# A helical minibinder against the ATP synthase epsilon chain

A phenylalanine on a beta strand is the landmark of the site we will be looking at. Around it lie valines and isoleucines, bordered by charged side chains and a proline-containing loop. The target is the ATP synthase epsilon chain from Planctomycetota.

Target sequence: MAGLRCIVVTPERKVLEETADAVTVPLPDGELGIYPLHAPLIGRLGAGELRVRQGEKLRRFYVEGGFVEVLNDVVSVVTTRALTVRELAPDVLHQQLEQVIQTRAAGDEAIAERNAQAARLRAMLRIARRGE

Starting binder, 69 residues in four helices: SPNYTEEEVEEKAEELTKILTANEKGDLEKTMEALKEAKKENKGKGSILFKAAGNPKVAQLLREKRAQQ

Computed backbone of the complex, before any changes:
Amino acid sequence: MAGLRCIVVTPERKVLEETADAVTVPLPDGELGIYPLHAPLIGRLGAGELRVRQGEKLRRFYVEGGFVEVLNDVVSVVTTRALTVRELAPDVLHQQLEQVIQTRAAGDEAIAERNAQAARLRAMLRIARRGE
Amino acid sequence: SPNYTEEEVEEKAEELTKILTANEKGDLEKTMEALKEAKKENKGKGSILFKAAGNPKVAQLLREKRAQQ
Repeated sequence: MAGLRCIVVTPERKVLEETADAVTVPLPDGELGIYPLHAPLIGRLGAGELRVRQGEKLRRFYVEGGFVEVLNDVVSVVTTRALTVRELAPDVLHQQLEQVIQTRAAGDEAIAERNAQAARLRAMLRIARRGE
Repeated sequence: SPNYTEEEVEEKAEELTKILTANEKGDLEKTMEALKEAKKENKGKGSILFKAAGNPKVAQLLREKRAQQ
């Protein structure tokens, strides 16, 4: 009996293609746990932590949105960015967050963009702390 | 979510189908090309295509197309 097949890509590379017992994906409004025999699903991927479980091994990635499909026990994650915990450098992320917070933005669009950028950096920091 | 015309729903579902089909087959070059083309079709903003995947009509049509494969 086969488990899940998890495939993660960005426009630049194939990040992961492995079997898995379970996959957790971030959604805009929470997280979704995917196990074998999951019903077909297509949806928008949120920014947050992607987890891929293989027995006792757990792979963690920060993903920055995209979309997810679950079909016939294949979980396909297409995202603009995927970073491992090792790629998330807390000191650099803190510096970037401070810079973004201090940016003066005028107008609704500029303010929303600044706030979205800060939220992404905070999500990355939360994931980096868990990987310690 | 945007209100898409039926033609727009078909276009977005087709773009997503190309990406997912190539990705499932493990064809990295075709997957990368489909992603690059989809970004061009959406003014360099993949977020537009990704938001379309959350649209109920697009998602339903995409599921139907994928089930036929």

Every structure and binding outcome here was predicted by computation, and none was measured in an assay. Each design was made from the running best, initially the starting binder, and compared with it. Changes always refer to binder residues.

## L16G+E24D+F50E

Let us begin at that phenylalanine, the target's F67. Binder L16 in helix 1 and F50 in helix 3 both rested against it, while E24 made a backbone hydrogen bond to target R5.

Predicted binding was reduced, and the binder could not be placed reliably. Removing one hydrophobic side chain and making another charged probably left F67 poorly covered.

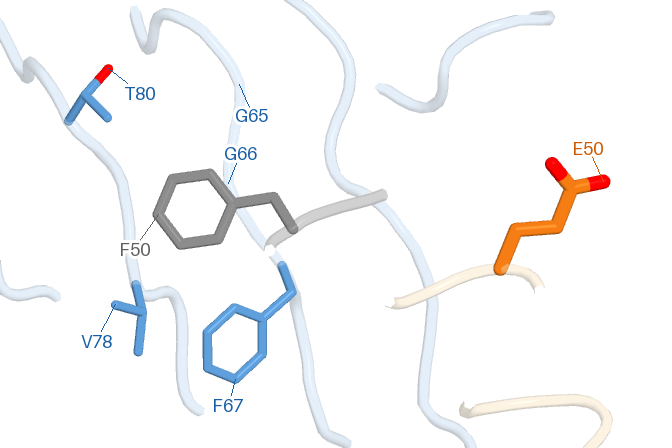
F50E overlaid on the earlier pose near target G66, F67 and T80, with the old side chain gray, the new one orange and target residues blue. The close-ups each come from a single predicted structure, whose polar contacts are dashed; the description keeps to bonds found in a majority of the models.

## L20R+M32G

Binder L20 lay against target F67 and E69. Over in helix 2, M32 covered the target's P11, E12 and R13.

This design was predicted to bind worse, with no dependable geometry. Arginine might have paired with target E69, but glycine offers the loop no side chain and tends to destabilize a helix.

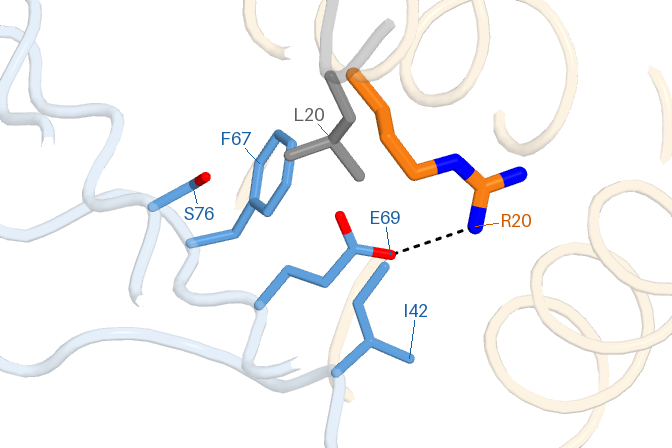
L20R beside target F67, E69 and S76.

## I19L+L20H+R66K

Here binder I19 touched target F67 and V78, L20 touched F67 and E69, and R66 in helix 4 formed a salt bridge with E69.

The predicted effect was negative. Without a trustworthy complex, we can only suspect that histidine was too polar for the patch or that lysine paired less well.

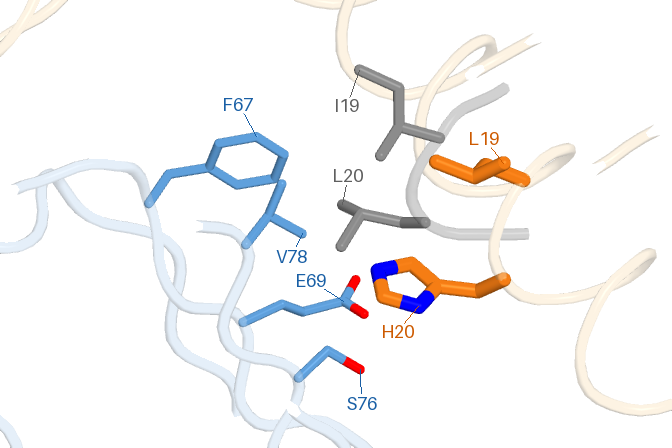
L20H and I19L on the earlier pose, with target F67, E69 and V78.

## I19E+N23I+L62I

Along with I19, this design changed N23, which sat over target I7 and V9, and L62 in helix 4, which met target I42.

The combination was expected to hurt binding, and its placement was uncertain. Burying a glutamate against target F67 and V78 is a plausible cause.

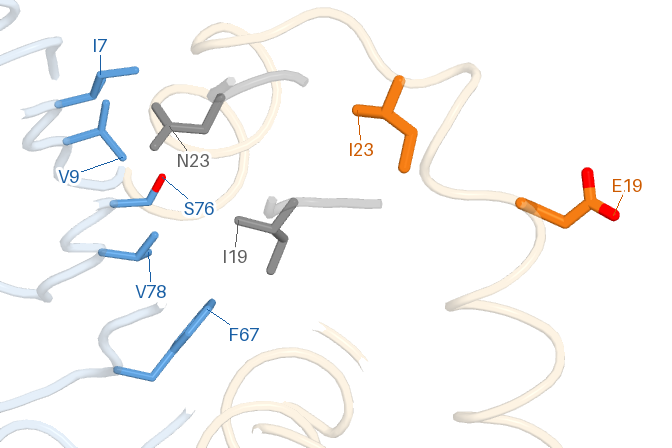
I19E and N23I on the earlier pose, with target I7, V9, F67 and V78.

## L20M+E24D+L62G

These changes involved the binder's L20 on target F67 and E69, its E24 at R5, and its L62 on I42.

They were expected to reduce affinity. No clear binding mode emerged, though glycine may have both uncovered target I42 and loosened helix 4.

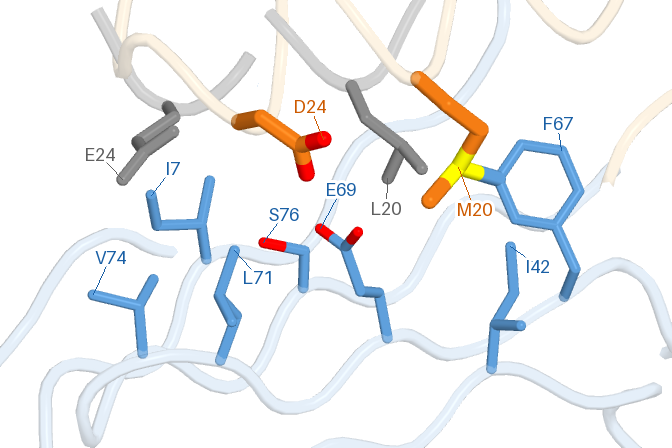
L20M and E24D near target I7, F67 and E69.

## E24G+M32F+R63A

Binder E24 bonded to target R5, M32 lay along the target's P11 loop, and R63 leaned on target I42.

Predicted binding fell, and the model settled on no convincing arrangement. A helical glycine and a shortened side chain over I42 could each have contributed.

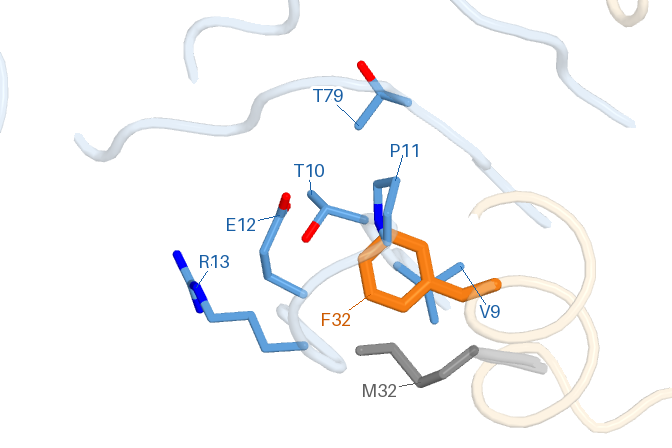
M32F on the earlier pose, with target V9 through R13.

## L20K+E24K+K51E

Now consider charge. Binder L20 contacted target F67 and E69, E24 bonded to R5, and K51 in helix 3 lay against R44.

The design was predicted to bind worse and had no reliable orientation. Any attraction between the new glutamate and target R44 may have been outweighed by lysines near nonpolar F67 and positive R5.

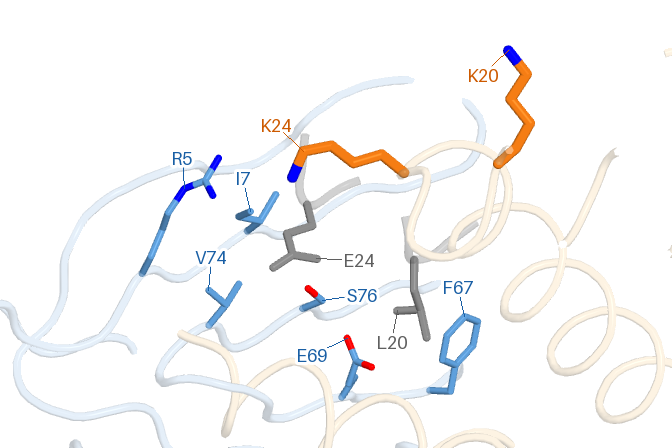
L20K and E24K on the earlier pose, with target R5, F67 and E69.

## L28D+M32F+R63L

In helix 2, binder L28 touched target K14 and M32 spanned P11 through R13. Binder R63 rested on target I42.

Predicted binding was greatly improved, and this became the running best. D28 formed a salt bridge with target K14, F32 reached target V9 and K14 as well, and L63 covered target P40, L41 and I42. Binder K36 and A59 also picked up target P11 and I42, respectively.

A charge pair and a better hydrophobic match are reasonable explanations. Notice that M32F had also appeared in a losing design, so it did not guarantee a gain.

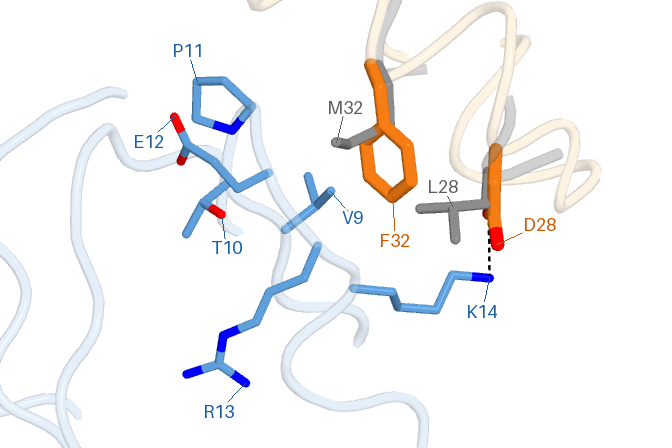
M32F and L28D with target V9 through K14.

## N23Y+E24T+L35M

In the new running best, N23 touched target V9, E24 still bonded to R5, and L35 in helix 2 nestled among target V9, P11 and V78.

The predicted effect was strongly negative, leaving no credible complex. Bulky tyrosine may have crowded the sheet, or methionine may have fitted less snugly than leucine.

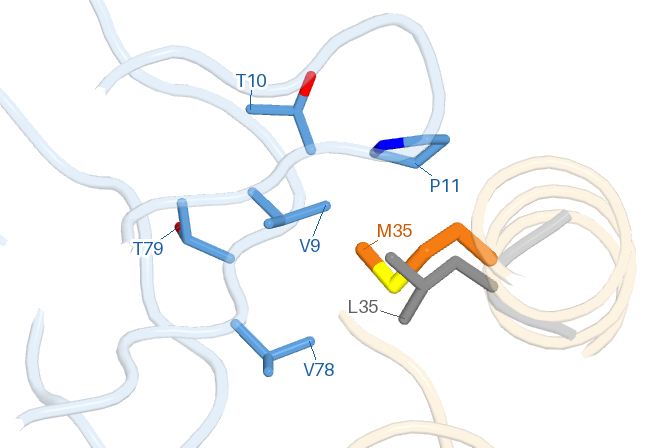
L35M among target V9, P11 and V78.

## F50I+A59M+L62V

Binder F50 covered target G66, F67, V78 and T80, while A59 and L62 shared target I42.

These changes were expected to reduce affinity. I50 kept target G66 and T80 but lost F67 and V78. M59 added target G43, V62 retained I42, and binder L63 slipped off target L41. Losing the ring against F67 seems the likeliest cost.

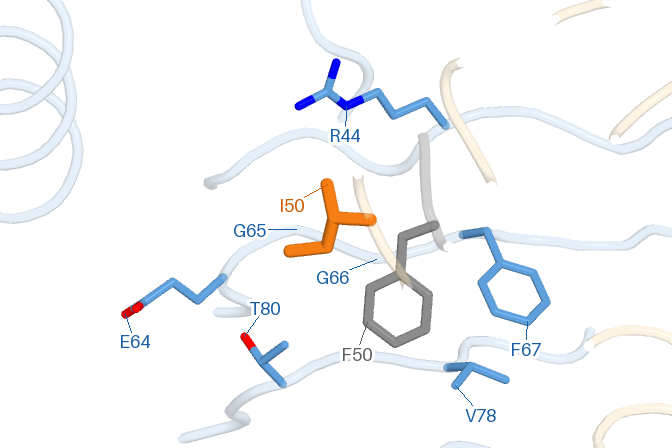
F50I with target G66, F67, V78 and T80.

## F32M+G46L

Binder F32, lying across target V9 and P11 through K14, returned to methionine. G46 in helix 3, which had no consistent target contact, became leucine.

The pair was predicted to bind better and was carried forward. L46 reached target P11 and T80, and M32 kept all its predecessor's partners except K14. The added nonpolar contact probably helped, even though binder K36 left target P11 and K39 lost a salt bridge with target E12.

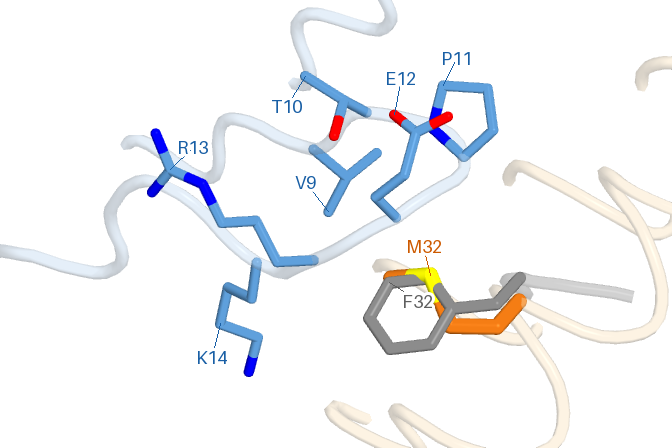
F32M with target V9 through K14.

## L20K+N23M+L35Y

Binder L20 sat on target F67 and E69, N23 on I7 and V9, and L35 on P11 and V78.

Predicted binding was sharply reduced. Yet the new contacts looked attractive: K20 formed a salt bridge with target E69 and a hydrogen bond to S76, M23 spread onto target S76 and V78, and Y35 bonded to the target backbone at V9 and T79.

The cost may have been paid elsewhere. Binder E24 lost target R5 and approached the like-charged E69, while D28 lost target K14, suggesting that the longer side chains had shifted the binder.

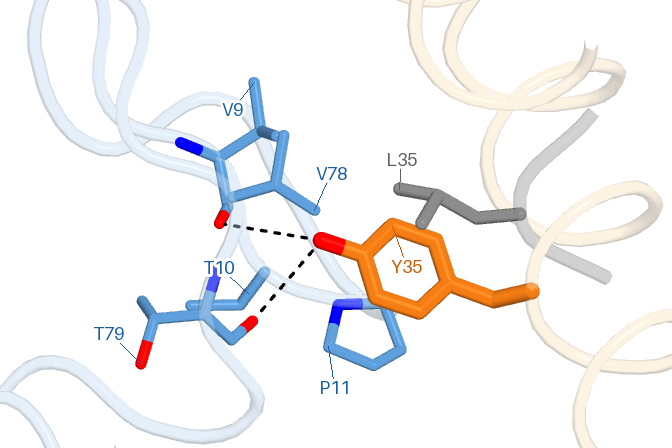
L35Y with target V9, P11, V78 and T79.

## L16Y+M32F+R66K

Binder L16 touched target F67, and M32 touched V9 and P11 through R13. Binder R66 paired with target E69 and now also reached L71.

This set was expected to hurt binding badly, and no firm placement resulted. Tyrosine may have been too large beside F67, or lysine a poor substitute for arginine's broad charged tip.

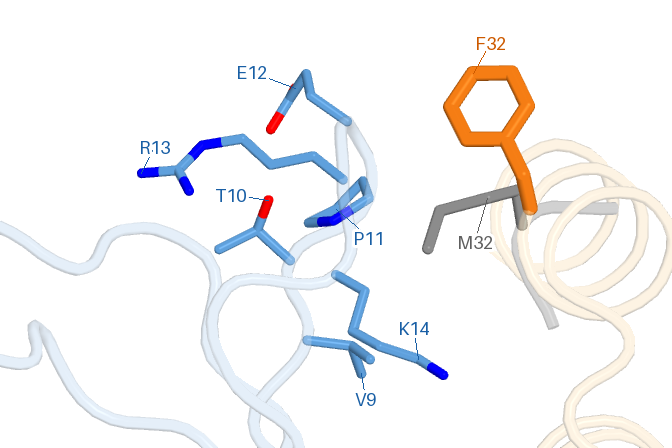
M32F on the earlier pose, with target V9 through K14.

## N23R+D28E+F50S

Binder N23 faced target I7 and V9, D28 paired with K14, and F50 lay over G66, F67 and V78 through T80.

The design was predicted to bind far worse, with its geometry unresolved. Replacing the ring with serine and putting a charge over nonpolar residues are both likely liabilities.

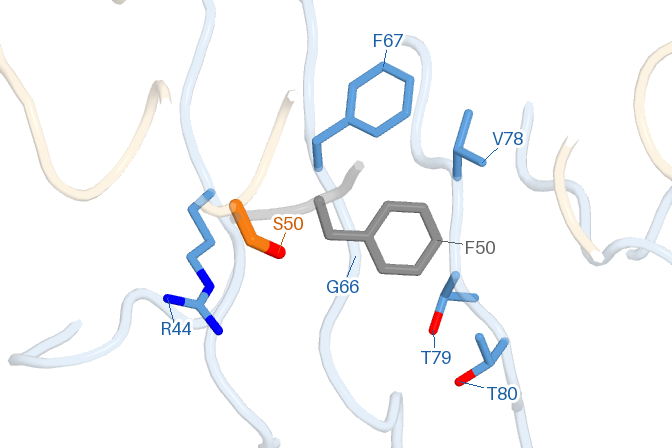
F50S on the earlier pose, with target G66, F67 and T80.

## N23V+K51R+L62V

Again we have binder N23 over target I7 and V9, this time changed alongside K51 at target R44 and L62 at I42.

The changes were expected to enhance affinity, giving a new running best. All three positions kept their partners, although R51 lay near the like charge of target R44 and binder F50 lost target V78. The contacts alone do not explain the gain, but compact, nonpolar valine plausibly suited I7 and V9 better than asparagine.

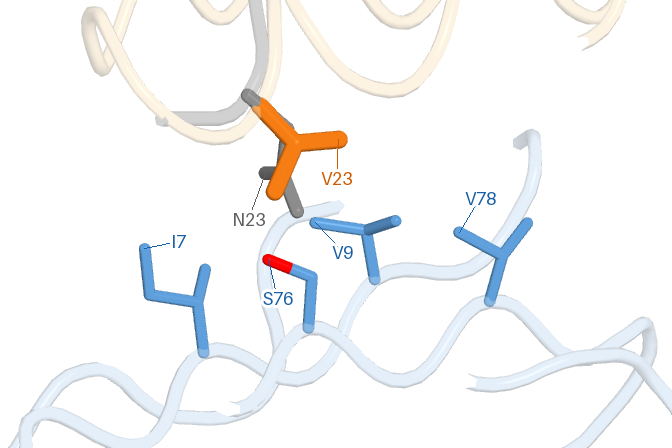
N23V with target I7, V9, S76 and V78.

## I19W+F50H+L63V

Binder I19 met target V78, F50 covered G66, F67 and T80, and L63 lay on P40, L41 and I42.

The predicted effect was large and negative. H50 hydrogen-bonded with target R44 and G66 but left F67 and T80. W19 only grazed target F67, V63 hardly reached its patch, and binder M32 lost target P11 and E12. New polar bonds apparently could not replace that packing.

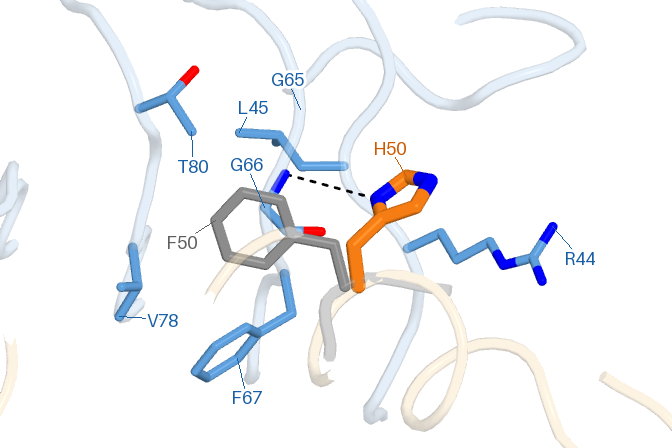
F50H with target R44, G66, F67 and T80.

## What this target wants from a binder

The best design overall carried N23V+L28D+G46L+K51R+L62V+R63L and was predicted to bind far better than the start.

Its sequence: SPNYTEEEVEEKAEELTKILTAVEKGDDEKTMEALKEAKKENKGKLSILFRAAGNPKVAQLVLEKRAQQ

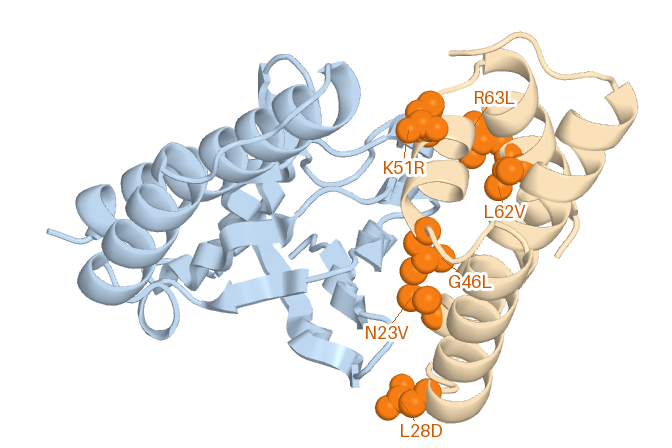
The final complex, with the target pale blue, the binder pale orange and side chains that differ from the start as orange spheres.

So what should we take away? Changes always came in groups, so each preference is an inference. The predictions favor hydrophobic cover for target F67 and V78, from binder L16, I19, L20, L35 and an aromatic F50. Around that core, they favor valine at binder position 23 over target I7 and V9, methionine or phenylalanine at 32 along the P11 loop, leucine at 46 near T80, and leucine at 63 with valine or leucine at 62 over I42.

At the rim, they favor binder D28 opposite target K14, R66 opposite E69, and keeping E24's backbone bond to R5. They disfavor glycine at helical contact positions, charged or polar replacements in the hydrophobic core, and large rings at binder positions 16, 19, 23 and 35, even when a new hydrogen bond is on offer.